Client: My target is the ribosomal processing cysteine protease Prp from Bacillota: MTKVEFFQDKKSNILGYIIDGHTGYDEYGKDIVCAAVSVLAQTGVISLQRNLKLENLTCVIKDGYIQVELPKKINDDDFKNAQIVLKTVLVGIESIMESYSGYITLKYREV

The starting nanobody, numbered sequentially: DVQLQASGGGSVQAGGSLRLSCVASQNIRSLVSIGWYRQVPGSQRERVALIWIADTDDAGSVEGRFTISRDNAKNSIYLQMNNLKPEDSAVYYCRALYGQLYWGQGTQVTVSS

Computed backbone of the complex, before any changes:
């Protein structure tokens, strides 16, 4: 079971995410789900870094674990563009869940 | 677990309108998404309309005939269906995402010529 949490503020803006693939038992289809989630999550990080040029991201990437958080000091335009990137990852995760029910848990965490 | 109770289905002549309701067992603001899907026998469920709680928009239109809306105070979402056509006949399901996907039991919509 891959755990996915998106950080949100009180206005429902997305501030980052954590993906932890170390939970649950290996089953047929788990490797496909882990690979799909990993590519989505890493693409989100790379897009924030390369496309938006956000330099002060909190970012932890290690085997089976990805965490990214937007900088606390971020201008309005970059924040708005980051919402598009982060929501794209969210939409991708939900799309995987429609085809592979029971392999992912997805929640918000209010910070 | 999220429990979803859908209602408002029924029979209507082509060109008519129906309003579907779905009541969630918990605060809608805590969900990742909530919306409507429909299914005809022998087909996969298809998305009709979806609210992402992270969106600033509280309502959306799929084809201009259907409008989704929410009422956070009542933990409810609605699907307003106008100018209904026979091909809109299906079982309509409410779906929520919170940890996992949760489905309501569905409500039948039948549109006759």
């Amino acid at each position: 079971m891959t755990k996915v949490e998106f950080f949100q503020d009180k206005k429902s803006n997305i501030l980052g995410y954590i993906i932890d693939g170390h939970t649950g038992y290996d089953e047929y289809g788990k490797d496909i789900v882990c690979a799909a989630v990993s590519v989505l999550a890493q693409t989100g990080v790379i897009s924030l870094q390369r496309n938006l040029k956000l330099e002060n991201l909190t970012c932890v990437i290690k085997d089976g674990y990805i965490q990214v958080e937007l900088p606390k000091k971020i201008n309005d335009d970059d924040f708005k563009n980051a919402q598009i990137v982060l929501k794209t990852v969210l939409v991708g995760i939900e799309s995987i869940m429609e085809s592979y029910s029971g392999y992912i848990t997805l929640k918000y965490r209010e910070v | 677990d999220v429990q979803l109770q859908a209602s408002g289905g029924g029979s209507v002549q082509a060109g008519g309108s129906l309003r579907l309701s779905c009541v969630a067992s918990q605060n809608i603001r805590s969900l990742v998404s909530i919306g409507w899907y429909r299914q005809v026998p022998g087909s996969q469920r298809e998305r009709v309309a979806l609210i992402w709680i992270a969106d600033t928009d509280d309502a959306g239109s799929v084809e201009g005939r259907f409008t989704i809306s929410r009422d956070n105070a009542k933990n409810s979402i609605y699907l307003q269906m106008n100018n209904l056509k026979p091909e809109d006949s299906a079982v309509y399901y409410c779906r929520a995402l919170y940890g996992q996907l949760y489905w309501g039991q569905g409500t039948q919509v039948t549109v006759s010529s």

Consultant: All structures and effects discussed here are model predictions, untested by experiment.

Client: How does predicted binding shift, if at all, with R95→L/Y98→F/L101→R?

Consultant: Downward, and no reliable pose emerges. In the starting design, CDR3's R95 forms salt bridges with target E94 and E98, L101 rests on target M97, and Y98 only grazes the target. Removing one charge and placing another beside methionine may both hurt.

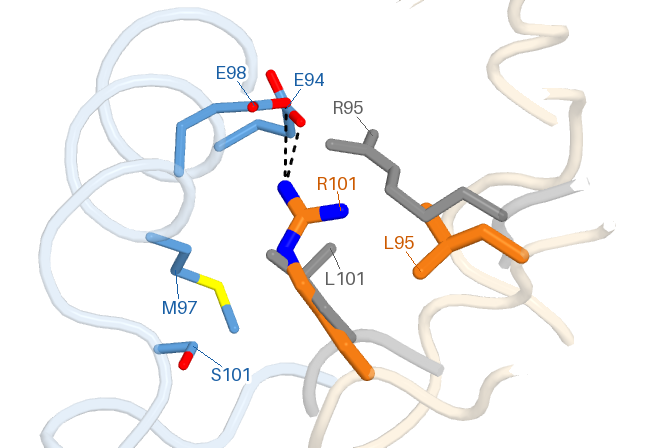
L101→R and R95→L near target E94, M97 and E98, with old side chains gray, new ones orange and target residues blue. Dashes in these pictures mark polar contacts in a single prediction; a bond that most other predictions lack is treated as absent in the text.

Client: Does R29→I/L97→V/G99→A reduce predicted affinity?

Consultant: Yes, it seems to, and the pose is uncertain. R29 in CDR1 has no lasting contact, but L97 lies against target E94, M97 and L106, and G99 hydrogen-bonds to target L106, backbone to backbone. Valine may be too short for that patch.

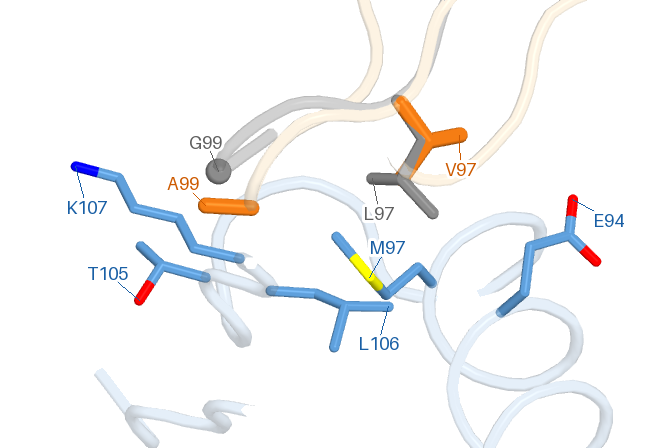
G99→A and L97→V, laid onto the earlier pose, near target M97 and L106.

Client: Is V32→F/W52→R/L97→I predicted to bind more strongly or more weakly?

Consultant: More strongly, so it becomes the template, the design that subsequent mutations build on. In CDR1, F32 keeps valine's contacts with target L106, K107 and Y108 and also reaches L90. In CDR2, R52 retains tryptophan's contact with target L90, drops V91, and turns packing on E94 into a salt bridge. I97 still touches target M97 and L106, though binder R95 loses its bridge to target E94 and Y37 its packing on target E98. Fuller packing and the new charge pair plausibly outweigh those losses.

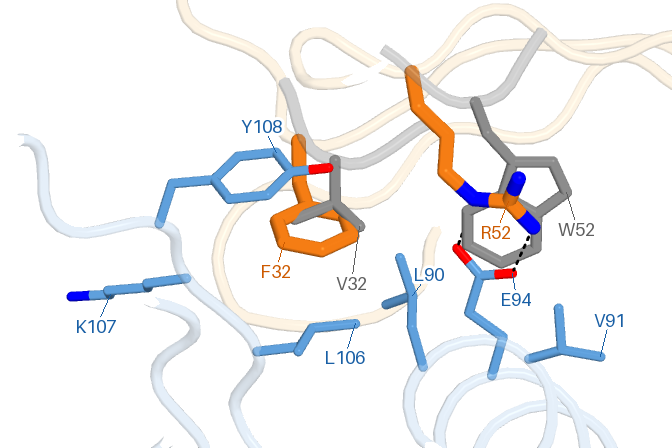
V32→F and W52→R among target L90, E94, L106 and Y108.

Client: Good or bad for predicted binding: L50→T/I97→E/L101→T?

Consultant: Very bad, with no dependable pose. L50 only brushes target E94, but I97 and L101 cover target M97. Polar replacements probably suit that greasy side chain poorly, and the new glutamate may repel target E94 and E98.

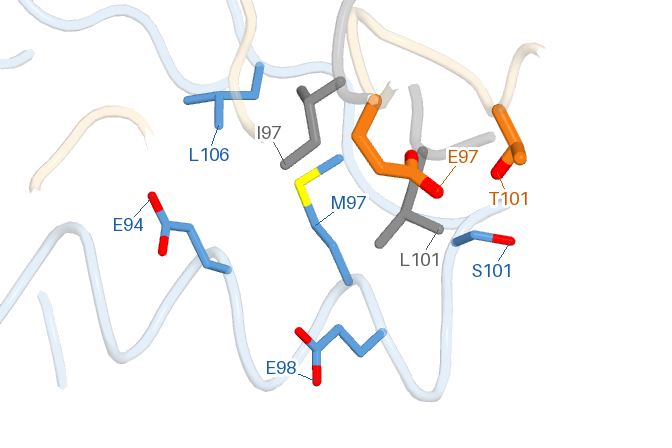
I97→E and L101→T near target E94, M97, E98 and L106.

Client: Which way does F32→H/R52→H/I53→W move predicted binding?

Consultant: Sharply downward, and the model cannot place the binder confidently. Histidine is more polar than F32 and, being mostly neutral, a poor substitute for R52's bridge to target E94. Tryptophan adds bulk where I53 scarcely meets the target.

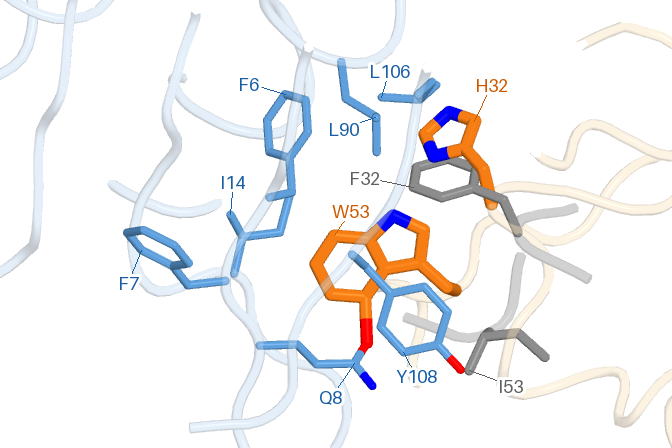
F32→H and I53→W near target F6, L90, L106 and Y108.

Client: Does I53→G/A54→L/Q100→E lower the modelled affinity?

Consultant: No, it appears to rise, and this becomes the template. G53 gives up faint contacts. Position 54 trades packing on target S12 and Y108 for a backbone hydrogen bond to S12, while E100 skims the same surface as glutamine. Glycine may let CDR2 settle into that bond, though no mutation is isolated here.

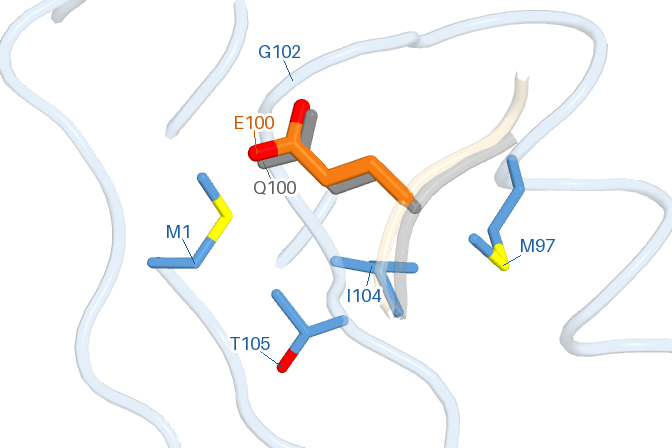
Q100→E beside target M1, M97, I104 and T105.

Client: Stronger or weaker in the predictions: F32→Y/G99→P/E100→Q?

Consultant: Much weaker, without a trustworthy pose. Proline lacks an amide hydrogen and restricts the backbone, which could break G99's pairing with target L106. Tyrosine brings a hydroxyl into F32's largely nonpolar site, while E100 has little contact to lose.

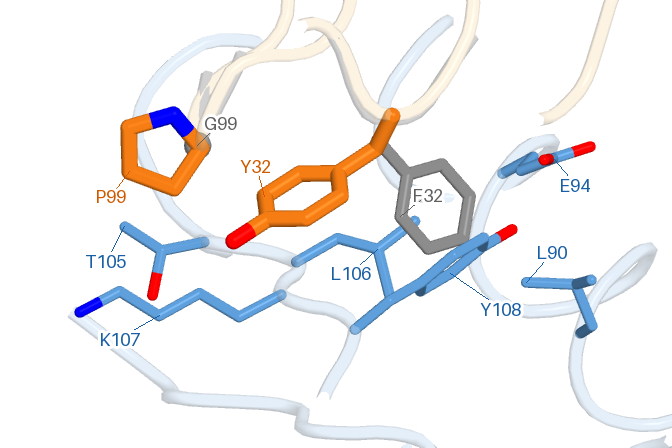
F32→Y and G99→P near target L90, E94 and L106.

Client: Is F32→W/L50→I/L54→A good or bad for binding?

Consultant: Bad, the model suggests. W32 keeps phenylalanine's partners, adds target F6 and hydrogen-bonds to target E94. However, A54 loses the bond to target S12, and I50 loses a faint touch on target E94. The CDR2 losses may dominate, so tryptophan itself isn't necessarily at fault.

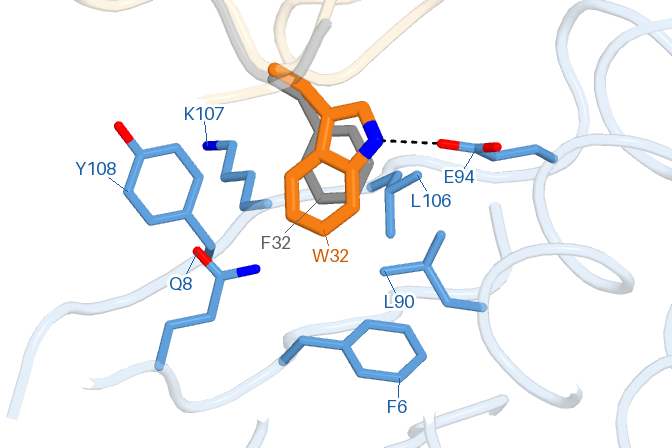
F32→W among target F6, L90, E94 and Y108.

Client: What shift is expected from R52→S/T56→V/G99→E?

Consultant: A steep drop, with the pose unresolved. Serine cannot replace R52's salt bridge to target E94 or its reach to L90, and glutamate adds charge where G99 pairs with the target's strand. T56 is only marginally in contact with target S12.

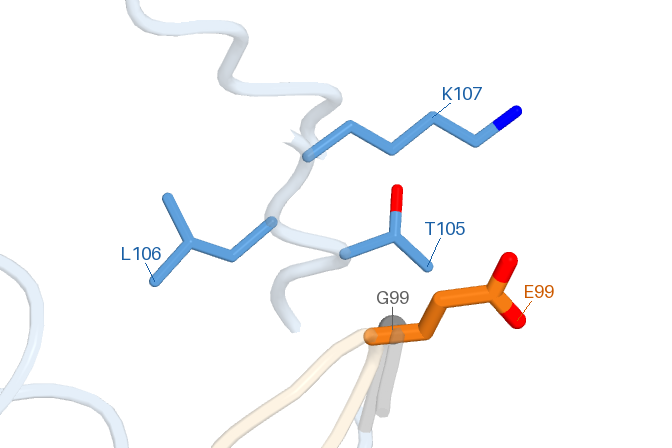
G99→E beside target T105, L106 and K107.

Client: Does F32→L/L54→I/L101→F cost any affinity?

Consultant: Yes, a great deal in the predictions, and no convincing pose remains. All three stay hydrophobic, so shape probably matters: position 32 loses its flat ring, 54 branches next to the backbone that bonds to target S12, and 101 grows bulkier beside target M97 and E98.

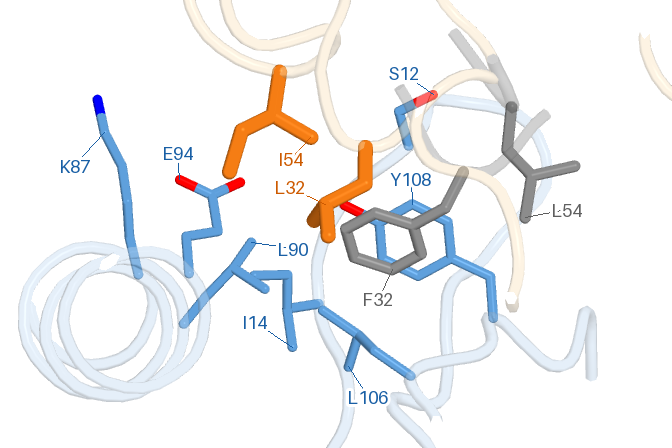
F32→L and L54→I near target S12, L90, L106 and Y108.

Client: Pick the word for R29→S/D58→Y's predicted binding: stronger or weaker?

Consultant: Stronger, by a wide margin, making it the template. Neither position, in CDR1 or CDR2, holds a steady target contact before or after. Elsewhere, framework Y37 regains packing on target E98, and L54 gains target K11. The effect looks indirect, and the contacts don't readily explain its size.

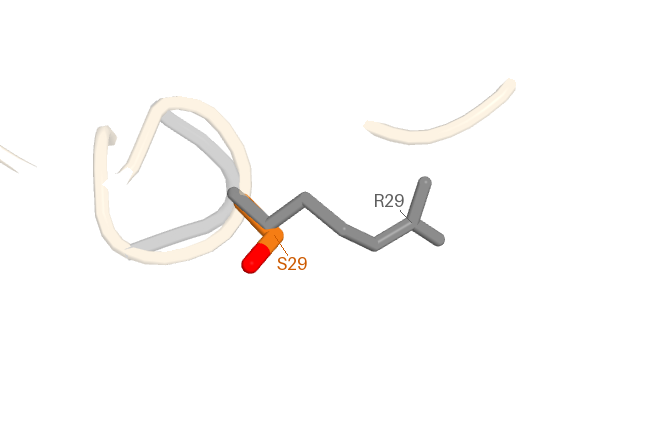
R29→S, with no target residue close enough to draw.

Client: Good or bad in the model: F32→V/L54→A?

Consultant: Bad. V32 gains a backbone hydrogen bond to target Y108 but loses L90, and A54 gives up packing on target K11 and the bond to S12. Binder S33 picks up a hydrogen bond to target E94, while R95 loses the bridge it has in this template. The smaller side chains probably leave too much surface uncovered.

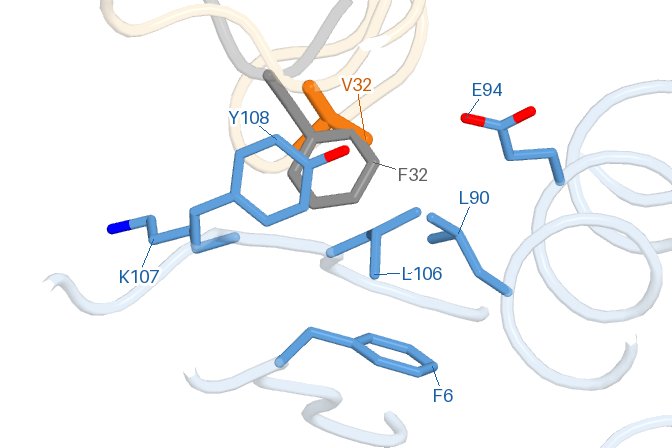
F32→V near target L90, L106, K107 and Y108.

Client: How does predicted binding respond to L54→N/I97→V?

Consultant: It falls. N54 preserves the backbone bond to target S12 but not the packing on K11 and S12. V97 keeps target L106 but no longer reaches M97. Both positions seem to benefit from more nonpolar reach.

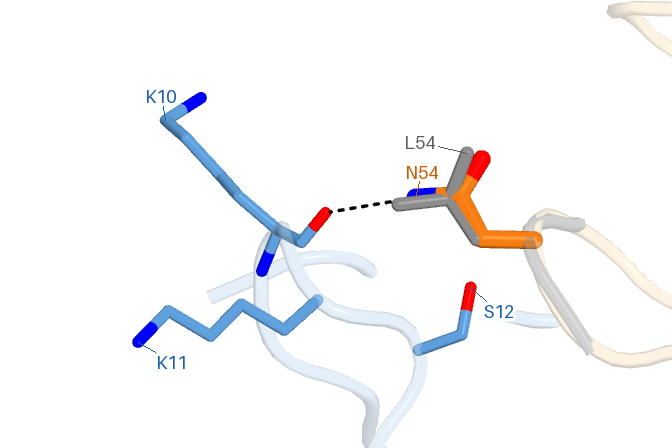
L54→N beside target K10, K11 and S12.

Client: Does L54→W/R95→G/G99→T reduce affinity?

Consultant: Yes, it is predicted to. W54 leaves target K11 and S12 for K87 and L90, and G95 forfeits both salt bridges, although framework R47 gains one with target E94. Those losses are likely contributors. T99 keeps the backbone bond to target L106, so that bond doesn't strictly require glycine.

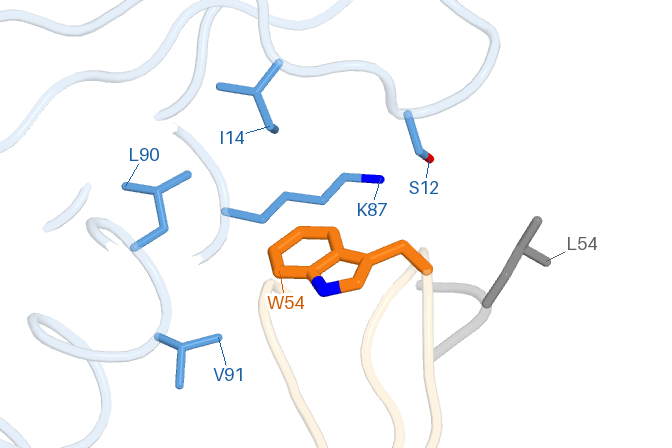
L54→W near target S12, K87 and L90, with the old binder laid onto the new pose.

Client: Should I expect stronger or weaker binding from F32→R/E100→D?

Consultant: Far weaker, as modelled. R32 hydrogen-bonds to target Q8 and keeps Y108, but abandons L90, L106 and K107. Binder R52 also slips off target L90, and the shorter D100 loses the template's contact with target M1. A charged side chain seems ill suited to the hydrophobic site at position 32.

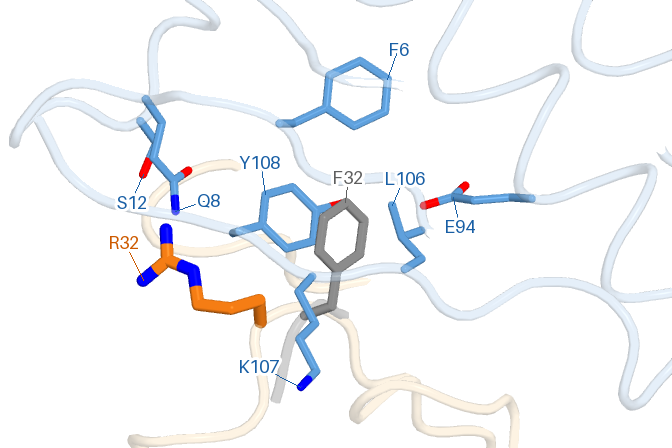
F32→R near target Q8, L106 and Y108.

Client: Is L54→I/D55→A favorable or unfavorable for predicted binding?

Consultant: Very unfavorable, and the binder adopts a different pose. I54 loses target K11 and S12, and A55 cannot make aspartate's salt bridge to target K87. Together, those contacts may hold CDR2 in place.

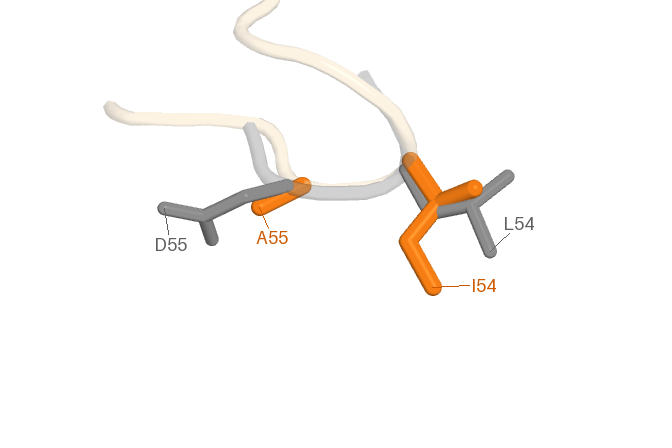
L54→I and D55→A, with the old binder laid onto the new pose and no target residue close enough to draw.

Client: Where does R52→F/D55→F/I97→L take predicted binding?

Consultant: Far down, with no well-defined pose. The phenylalanines remove CDR2's salt bridges to target E94 and K87. That seems likelier to matter than L97, which sits against target M97 and L106 in the starting design.

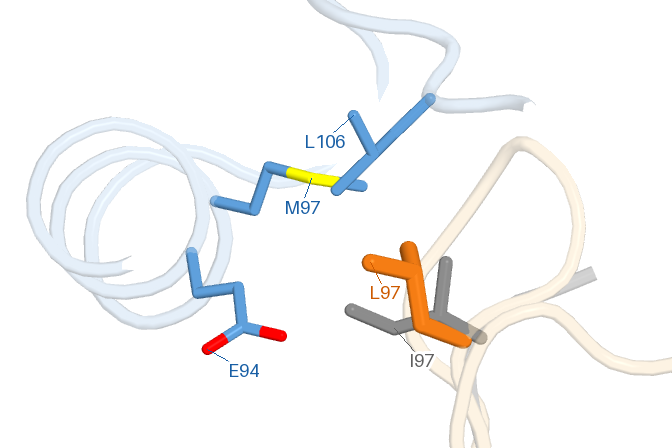
I97→L, laid onto the earlier pose, near target E94, M97 and L106.

Client: Does F32→L/D57→R/G99→S weaken the expected affinity?

Consultant: Yes, greatly, and the placement is unreliable. Position 32 loses its ring, arginine puts a positive charge where D57 grazes target K87, and serine may disturb the loop beside target L106. Their separate effects are unclear.

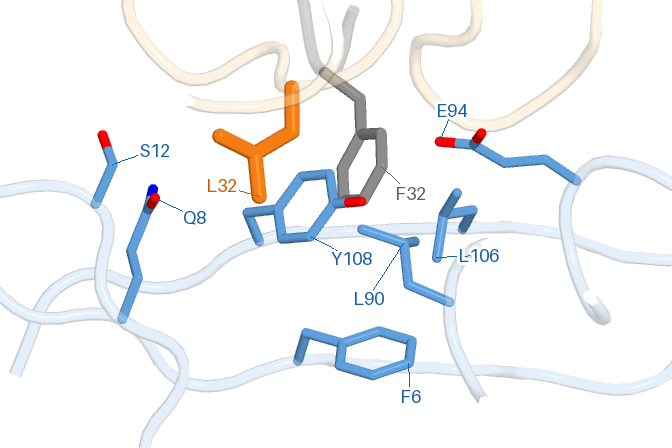
F32→L near target F6, L90, L106 and Y108.

Client: Which design comes out best overall?

Consultant: The template carrying R29→S/V32→F/W52→R/I53→G/A54→L/D58→Y/L97→I/Q100→E. It has a confidently modelled interface and is predicted to bind far better than the start: DVQLQASGGGSVQAGGSLRLSCVASQNISSLFSIGWYRQVPGSQRERVALIRGLDTDYAGSVEGRFTISRDNAKNSIYLQMNNLKPEDSAVYYCRAIYGELYWGQGTQVTVSS

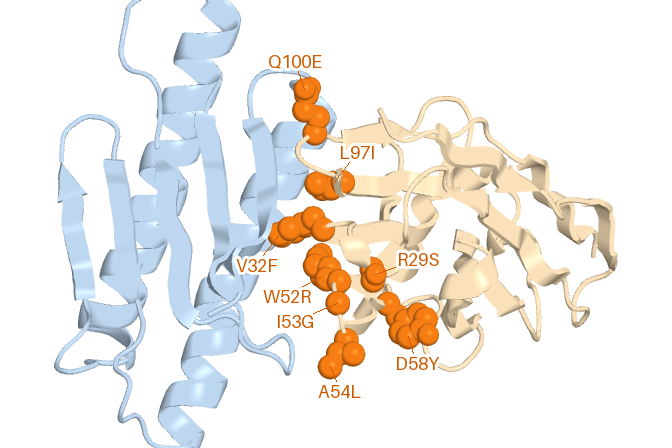
The final complex, with the target pale blue, the binder pale orange and side chains that differ from the start as orange spheres.

Client: What does this target want from a binder?

Consultant: The predictions favor hydrophobic packing across its helix and neighboring strand, bordered by matched charges. That means phenylalanine at binder position 32 against target L90 and L106 to Y108, with I97 and L101 covering target M97. Binder R52 and R95 meet target E94, R95 and Y37 engage target E98, and D55 pairs with target K87. Binder L54 packs on target K11 and S12 and bonds to S12, while G99 pairs with the backbone of target L106. S29 and Y58 are favored together, without direct contacts.

The predictions argue against polar or smaller residues at the hydrophobic positions, removing the salt bridges, and replacing L54 or G99. Since the mutations come in groups, these preferences are inferences rather than verdicts on single residues.